Substitutions in a minibinder against a YycH-like domain

The target is the regulatory protein YycH-like domain-containing protein from Bacillota: MVNLILAYSLWGPKGELDPGEPTARSQLVQLRTRLDERGLILPNAVTLPTTPHPMRFLRVEFRPNPTKAPPVDEPSEGAPAASRLRSRYDAAARETVLEPVDGAGGTPVDLSDRLLLRQVAEDFLRANGLFPHDVQLSGIFLRENGAMVEFVPTYDGLPVFSGYLRVYLSPQGVERVAHHWVEPVGFKPGAPKAVRAASEALLRLAGHLEPGDGQVRTIVDVRLGYYSGPSVTVPGAEEISAWETVPVWRITLDNGQVYYVNAFNGELES

The starting minibinder, 76 residues long, is our first reference: MRRVTVRVEGYTFDLTLSPEDDFTAVVEATAKNDAGQSAKARFPFPEPLDGSDEQASRLYGKAIKRILRALREAAQ

In silico complex, binder last:
Amino acid sequence: MVNLILAYSLWGPKGELDPGEPTARSQLVQLRTRLDERGLILPNAVTLPTTPHPMRFLRVEFRPNPTKAPPVDEPSEGAPAASRLRSRYDAAARETVLEPVDGAGGTPVDLSDRLLLRQVAEDFLRANGLFPHDVQLSGIFLRENGAMVEFVPTYDGLPVFSGYLRVYLSPQGVERVAHHWVEPVGFKPGAPKAVRAASEALLRLAGHLEPGDGQVRTIVDVRLGYYSGPSVTVPGAEEISAWETVPVWRITLDNGQVYYVNAFNGELES
Amino acid sequence: MRRVTVRVEGYTFDLTLSPEDDFTAVVEATAKNDAGQSAKARFPFPEPLDGSDEQASRLYGKAIKRILRALREAAQ
Repeated sequence: MVNLILAYSLWGPKGELDPGEPTARSQLVQLRTRLDERGLILPNAVTLPTTPHPMRFLRVEFRPNPTKAPPVDEPSEGAPAASRLRSRYDAAARETVLEPVDGAGGTPVDLSDRLLLRQVAEDFLRANGLFPHDVQLSGIFLRENGAMVEFVPTYDGLPVFSGYLRVYLSPQGVERVAHHWVEPVGFKPGAPKAVRAASEALLRLAGHLEPGDGQVRTIVDVRLGYYSGPSVTVPGAEEISAWETVPVWRITLDNGQVYYVNAFNGELES
Repeated sequence: MRRVTVRVEGYTFDLTLSPEDDFTAVVEATAKNDAGQSAKARFPFPEPLDGSDEQASRLYGKAIKRILRALREAAQ
């Protein structure tokens, strides 16, 4: 049994669905009832972010080379030694994979300890000069014989889901790092647009899922951030190295499925 | 590895679904039309391949939708 648990929520400014307000609690109960009718569970432990002030499209630039961080003056106690890494680049995925050449890197890890998984991943990245500035933990994903710790770029406190730095772990340590990075470069000019509430995104997802298929799906995380789908190569067209991302609600389910709902228009993104 | 060929909006899509690892399912796709326009993409989705028809249909749909959007934008 694979258990995907995200014990993470993004705290936004106060809004319509602040869980501490009596009116918001009534609306939250109504939301849960409507979701439950479609087999979608929103647990009490998962806090919905409040609706932010109007937002803009965020422009990003592709960064193919893994970041090299400067040495720290006082490295963390117990930090692992750097590993010798080999790299390969997949142009179709625009992804660099880094692998320790002498077997798993860093320190052995207890896959049942989520704080340890995060710390081992961060320590490995820092020891090898791969931990960039302005990042945040996107999630920790568990399997029977492995884990994956994902970091994403951050802009103005919000995740940018179009980039990633994934650290793959086995009980022996870090097996590889996958890097597909974008750097936020500023907002698209123009007036900010109203953002739909997280509750609307959840209802859109519920309407998308097949009703009564016998599968109960549990929401493990709901987060506001920026998103664009993977790149597509069109021969004869100029290769795109900078583009716009849109505000989205990212919804993660316990079965590992992840959905992005466009926060401006409420449509599912691919 | 799974494979499907479908026609959508005048394009013939050739899509494959395979695991990259225990955490990642990958869709590789090409699209071509009779006018010689084409597109190609590799979509590593951060979810494990589970073998179900429902996952395949959903991931293929995501890939097709994204490719069609890129083709429309390139035609601008």

Every structure and binding change here is a computed prediction, not a measurement.

What is the expected outcome of D22→E + E47→L in the binder? Binding is likely impaired relative to the reference. In the binder's loops, D22 hydrogen-bonds to the backbone of target R143, and E47 grazes target G256 and Q257. The candidate has no reliable pose, so we cannot tell whether the longer acid or the lost charge is responsible.

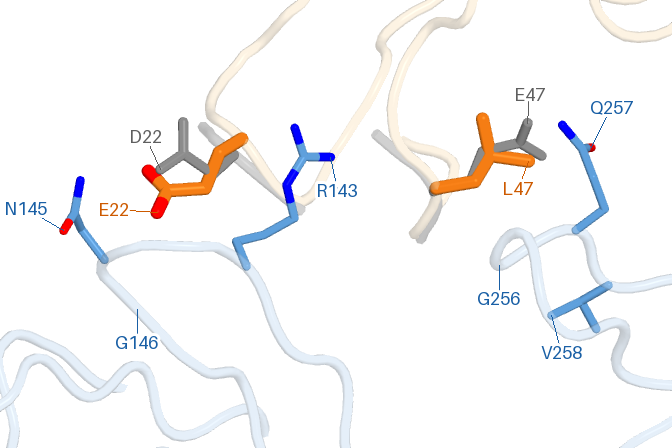
D22→E + E47→L near target R143, G256 and Q257, with old side chains gray, new ones orange and target residues blue. Each close-up shows one of several predicted models, with close polar atoms joined by dashes; the text goes by what most predictions agree on, which may be fewer bonds.

In which direction does F23→I + I67→W shift affinity? Downward, the model predicts. The binder's loop residue F23 nestles among target F141, R143, G146, A147, M148 and Y168, while I67, in the helix, rests on target V232. Losing the ring or crowding V232 could each hurt, but no dependable pose emerges to distinguish them.

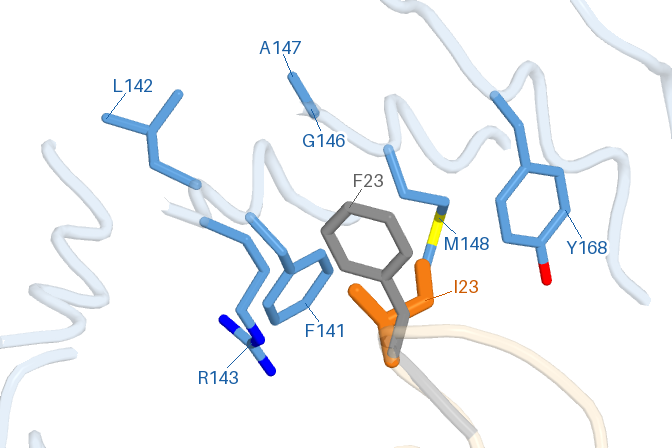
F23→I, overlaid on the earlier pose, among target F141, R143, M148 and Y168.

What is the net effect of A41→F + R66→I? A predicted loss in binding. A41, on the binder's fourth strand, touches target V232. Helix residue R66 lies against target G229 and hydrogen-bonds to the backbone of P230. Isoleucine cannot make that side-chain bond, and phenylalanine may be too bulky, though the pose is too uncertain to confirm either idea.

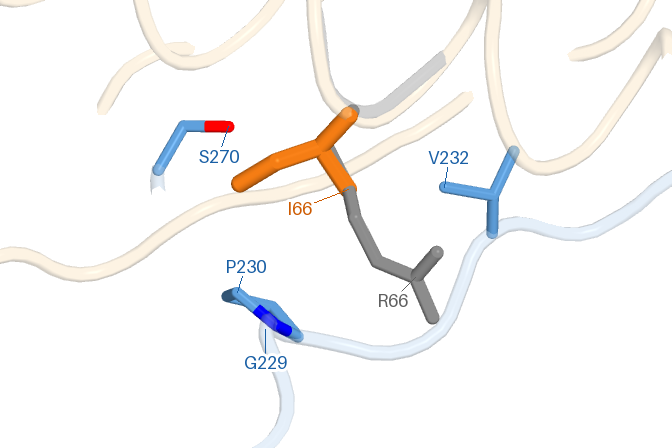
R66→I, overlaid on the earlier pose, beside target G229, P230 and V232.

Is D21→S likely to harm binding? No, it is likely neutral. On the binder's second strand, D21 forms a salt bridge with target R176; serine gives this up and sits against target Y168. Binder T24 gains a hydrogen bond to Y168, while D22 loses its bond to R143. The exchanges may roughly cancel, and we keep the reference.

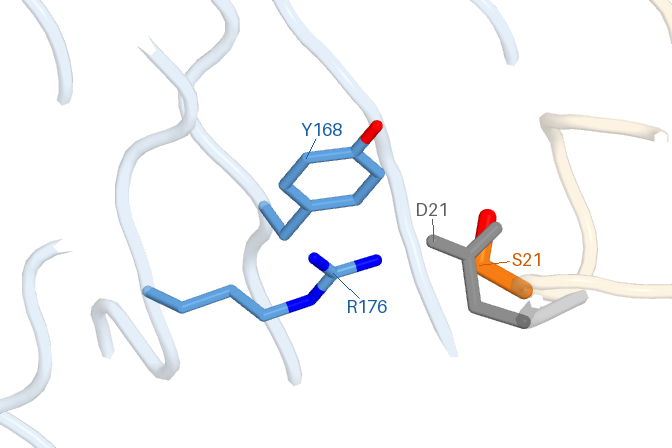
D21→S beside target Y168 and R176.

How is P46→L expected to compare with the reference? Binding is likely improved. Proline in this binder loop only brushes target R166 and G256, whereas leucine reaches F141 and M148. It plausibly extends the hydrophobic patch around binder F23, outweighing a lost salt bridge between binder R42 and target D90. This candidate becomes the reference.

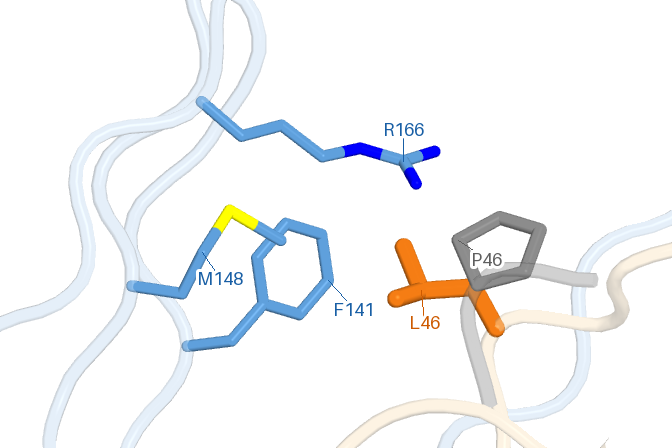
P46→L with target F141, M148 and R166.

Which way does D22→E + K40→S move affinity? It likely rises. Binder E22 keeps the hydrogen bond to target R143 and adds packing against it, perhaps through its longer reach. On the fourth strand, S40 preserves lysine's backbone-to-backbone bond with target T233. We cannot divide the credit, but E22 is evidently acceptable here, which casts suspicion on its earlier partner, E47→L. Both substitutions enter the reference.

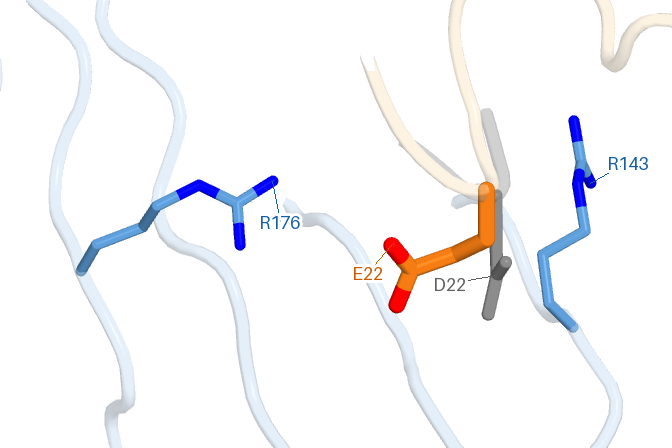
D22→E beside target R143 and R176.

What does A39→V + A74→G do to binding overall? It brings a predicted net loss. Both binder alanines lightly touch the target around V234. On the strand, V39 now meets target P235; in the helix, G74 has no lasting contact. The R42 salt bridge to target D90 returns, but binder S40 and K65 lose their hydrogen bonds to target T233 and L268. Valine may displace the strand, or glycine may loosen the helix.

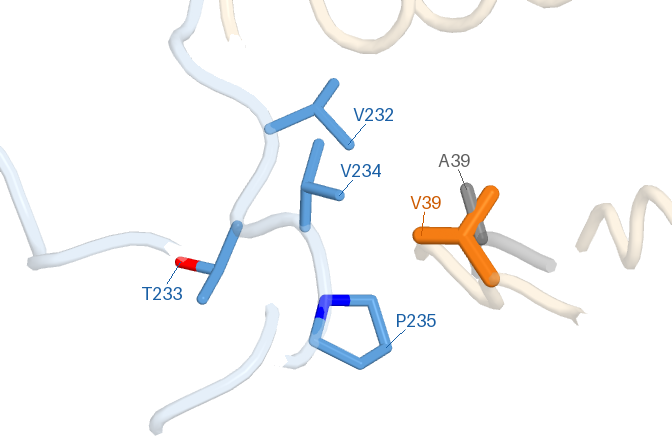
A39→V beside target V232 through P235, with the old binder overlaid on the new pose.

Would F23→G + L46→P be harmful? Yes, the predicted loss is large. Glycine removes the binder's ring from its pocket, and proline undoes leucine's contact with target F141 and M148. No credible pose remains, presumably because both binder side chains covering that hydrophobic patch are gone.

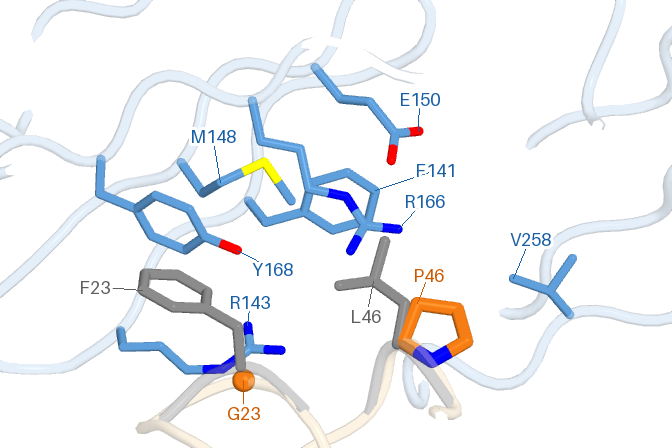
F23→G + L46→P, overlaid on the earlier pose, near target F141, R143, M148 and Y168.

What outcome should we expect from F23→M alone? Binding is likely much impaired. Methionine is hydrophobic and fairly large, yet the model cannot place this candidate with confidence. This single substitution isolates the importance of binder F23: the pocket between target F141, R143, M148 and Y168 seems to need its flat, rigid ring.

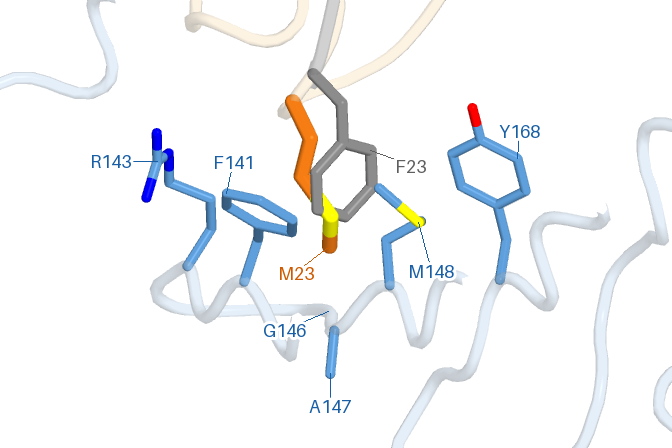
F23→M among target F141, R143, M148 and Y168.

In which direction does F23→L + S40→R take affinity? Sharply downward, by prediction. Again the ring leaves the target's F141 pocket, and no reliable pose is found. Binder position 40 bonds to target T233 through its backbone and has managed with both lysine and serine, so leucine is the likelier cause, although arginine is not tested alone.

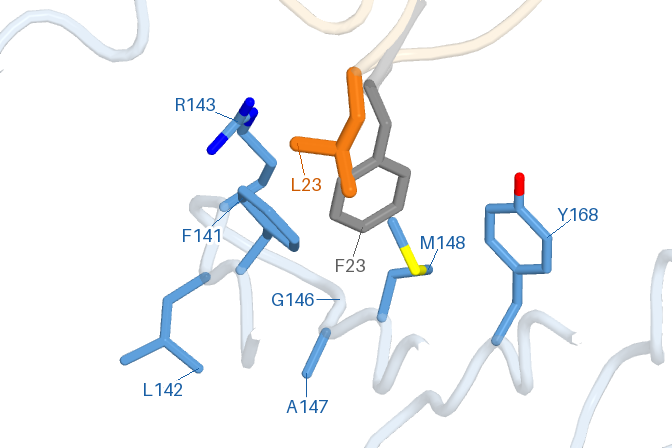
F23→L, overlaid on the earlier pose, among target F141, R143, M148 and Y168.

What is the net effect of T24→I + A41→V? A large predicted gain. Binder V41 keeps alanine's contact with target V232 and also reaches P230, suggesting that a small branched side chain fills this space well. On the third strand, I24 only skims target R166 and Y168, but nearby binder D21 now hydrogen-bonds to Y168 and packs against it, and F23 adds target L142. Either substitution may contribute, and the pair becomes the reference.

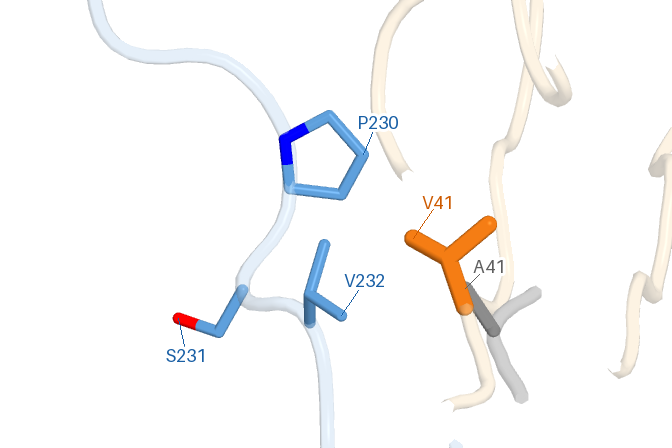
A41→V beside target P230, S231 and V232.

Is R42→W + F43→M likely to be harmful? Yes, binding is expected to weaken. These neighbors on the binder's fourth strand keep the same partners: position 42 lies on target A92 and A93, and position 43 on target P230. The contacts do not explain the loss.

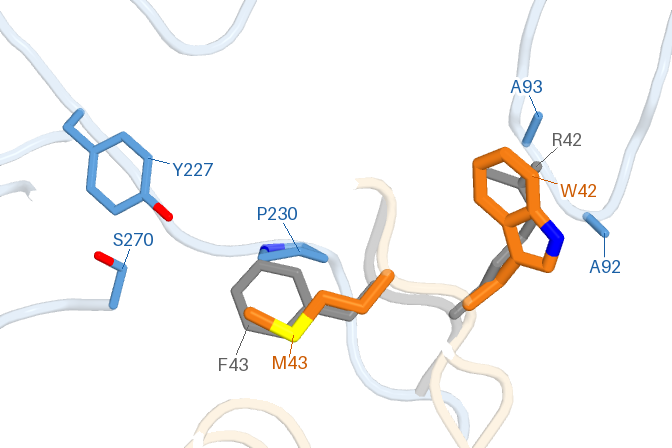
R42→W + F43→M near target A92, A93 and P230.

How should S38→N + A39→G fare against the reference? Binding is likely comparable. On the same binder strand, N38 settles against target P235, which serine only brushed, while G39 loses alanine's faint contact with target V234. These changes appear peripheral, and the reference stays.

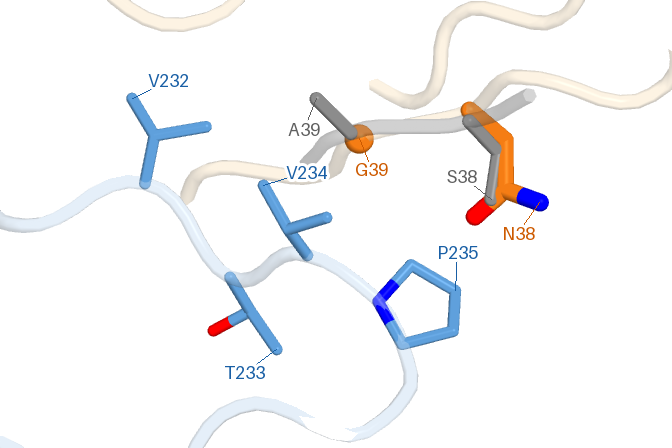
S38→N + A39→G along target V232 through P235.

Which way does E47→L + I67→Y shift affinity? It likely drops steeply. The binder trades a loop charge near target G256 and Q257 for a hydrophobic group, and puts a large ring where isoleucine fits against target V232. No trustworthy pose results. E47→L and an aromatic residue at 67 have each appeared in an earlier loss, but neither is ever tested alone.

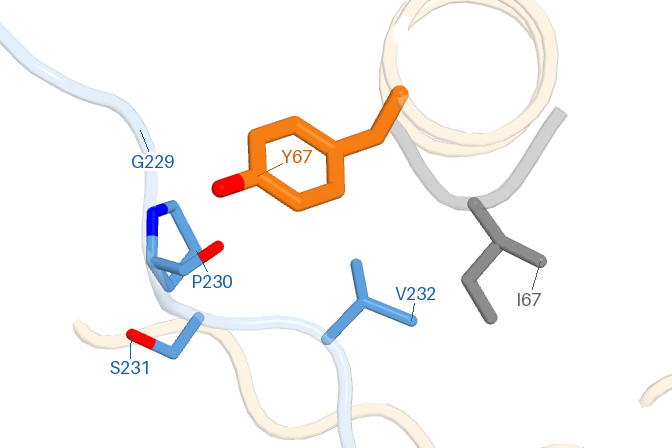
I67→Y, overlaid on the earlier pose, beside target G229 through V232.

What is the overall effect of L46→A + R66→E? A predicted net loss. Binder A46 no longer reaches target F141 and merely grazes R166 and G256, as proline did. Binder E66 still touches target P230, but loses arginine's hydrogen bond to that backbone and its contact with V232. Shorter reach at 46 and a missing donor at 66 could both contribute.

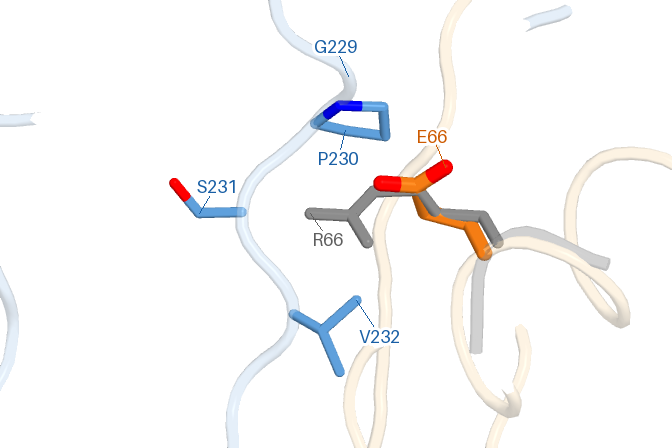
R66→E beside target G229 through V232.

Is S38→T + R69→E likely to hurt binding? No, it is likely neutral. Binder T38, like serine, hardly contacts target V234 and P235. In the helix, R69 hydrogen-bonds to the backbone of target L268 and forms a salt bridge with E269; glutamate loses both and brings like charges together. The contacts do not explain why this is tolerated, and the reference is retained.

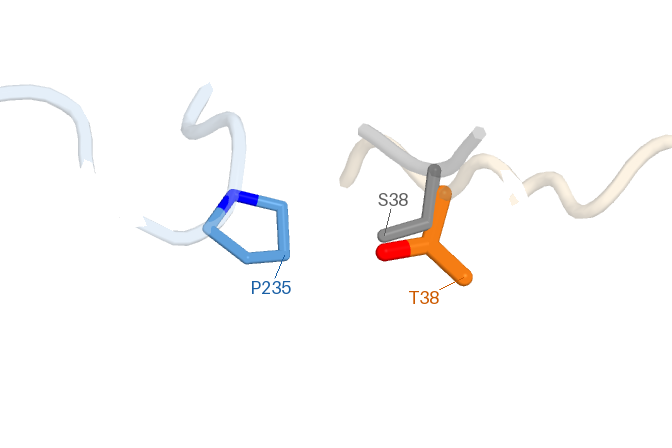
S38→T beside target P235.

The best design, predicted to bind far better than the start, carries D22→E + T24→I + K40→S + A41→V + P46→L: MRRVTVRVEGYTFDLTLSPEDEFIAVVEATAKNDAGQSASVRFPFLEPLDGSDEQASRLYGKAIKRILRALREAAQ

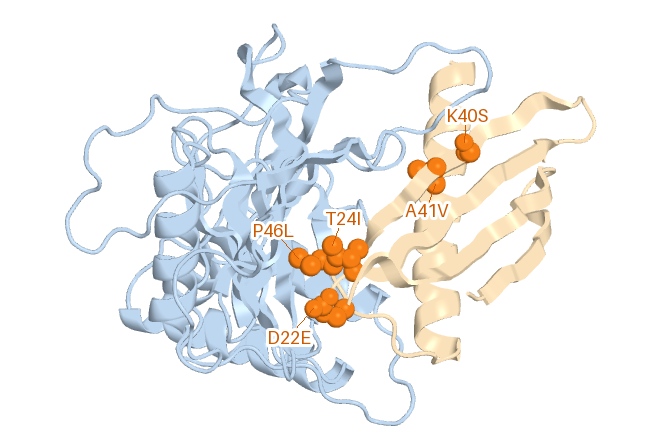
The final complex, with the target pale blue, the binder pale orange and side chains that differ from the start as orange spheres.

What, then, does this target want from a binder? The predictions favor engaging two hydrophobic regions. The first, around target F141, M148 and Y168, calls for phenylalanine at binder position 23 and a side chain with leucine's reach at 46. These two have the clearest support, since each position is tested alone. At the rim, binder D21 and E22 form salt bridges with target R176, although serine also serves at 21.

The second region is the target loop from P230 to T233. Here the predictions favor compact hydrophobic side chains, binder V41, I67 and A70, against V232, with F43 on P230. Hydrogen bonds complete the fit, from the backbone of binder S40 to target T233 and from binder R66 to the backbone of P230. V41 arrives with I24 and S40 with E22, so those pairs are best kept together.

Above all, the predictions argue against replacing binder F23, even with another hydrophobic residue. On evidence from paired substitutions, they also discourage large rings at 41 and 67, leucine at 47, shortening L46, giving up R66, and the pairs A39→V + A74→G and R42→W + F43→M. Binder positions 38 and 69 appear more forgiving.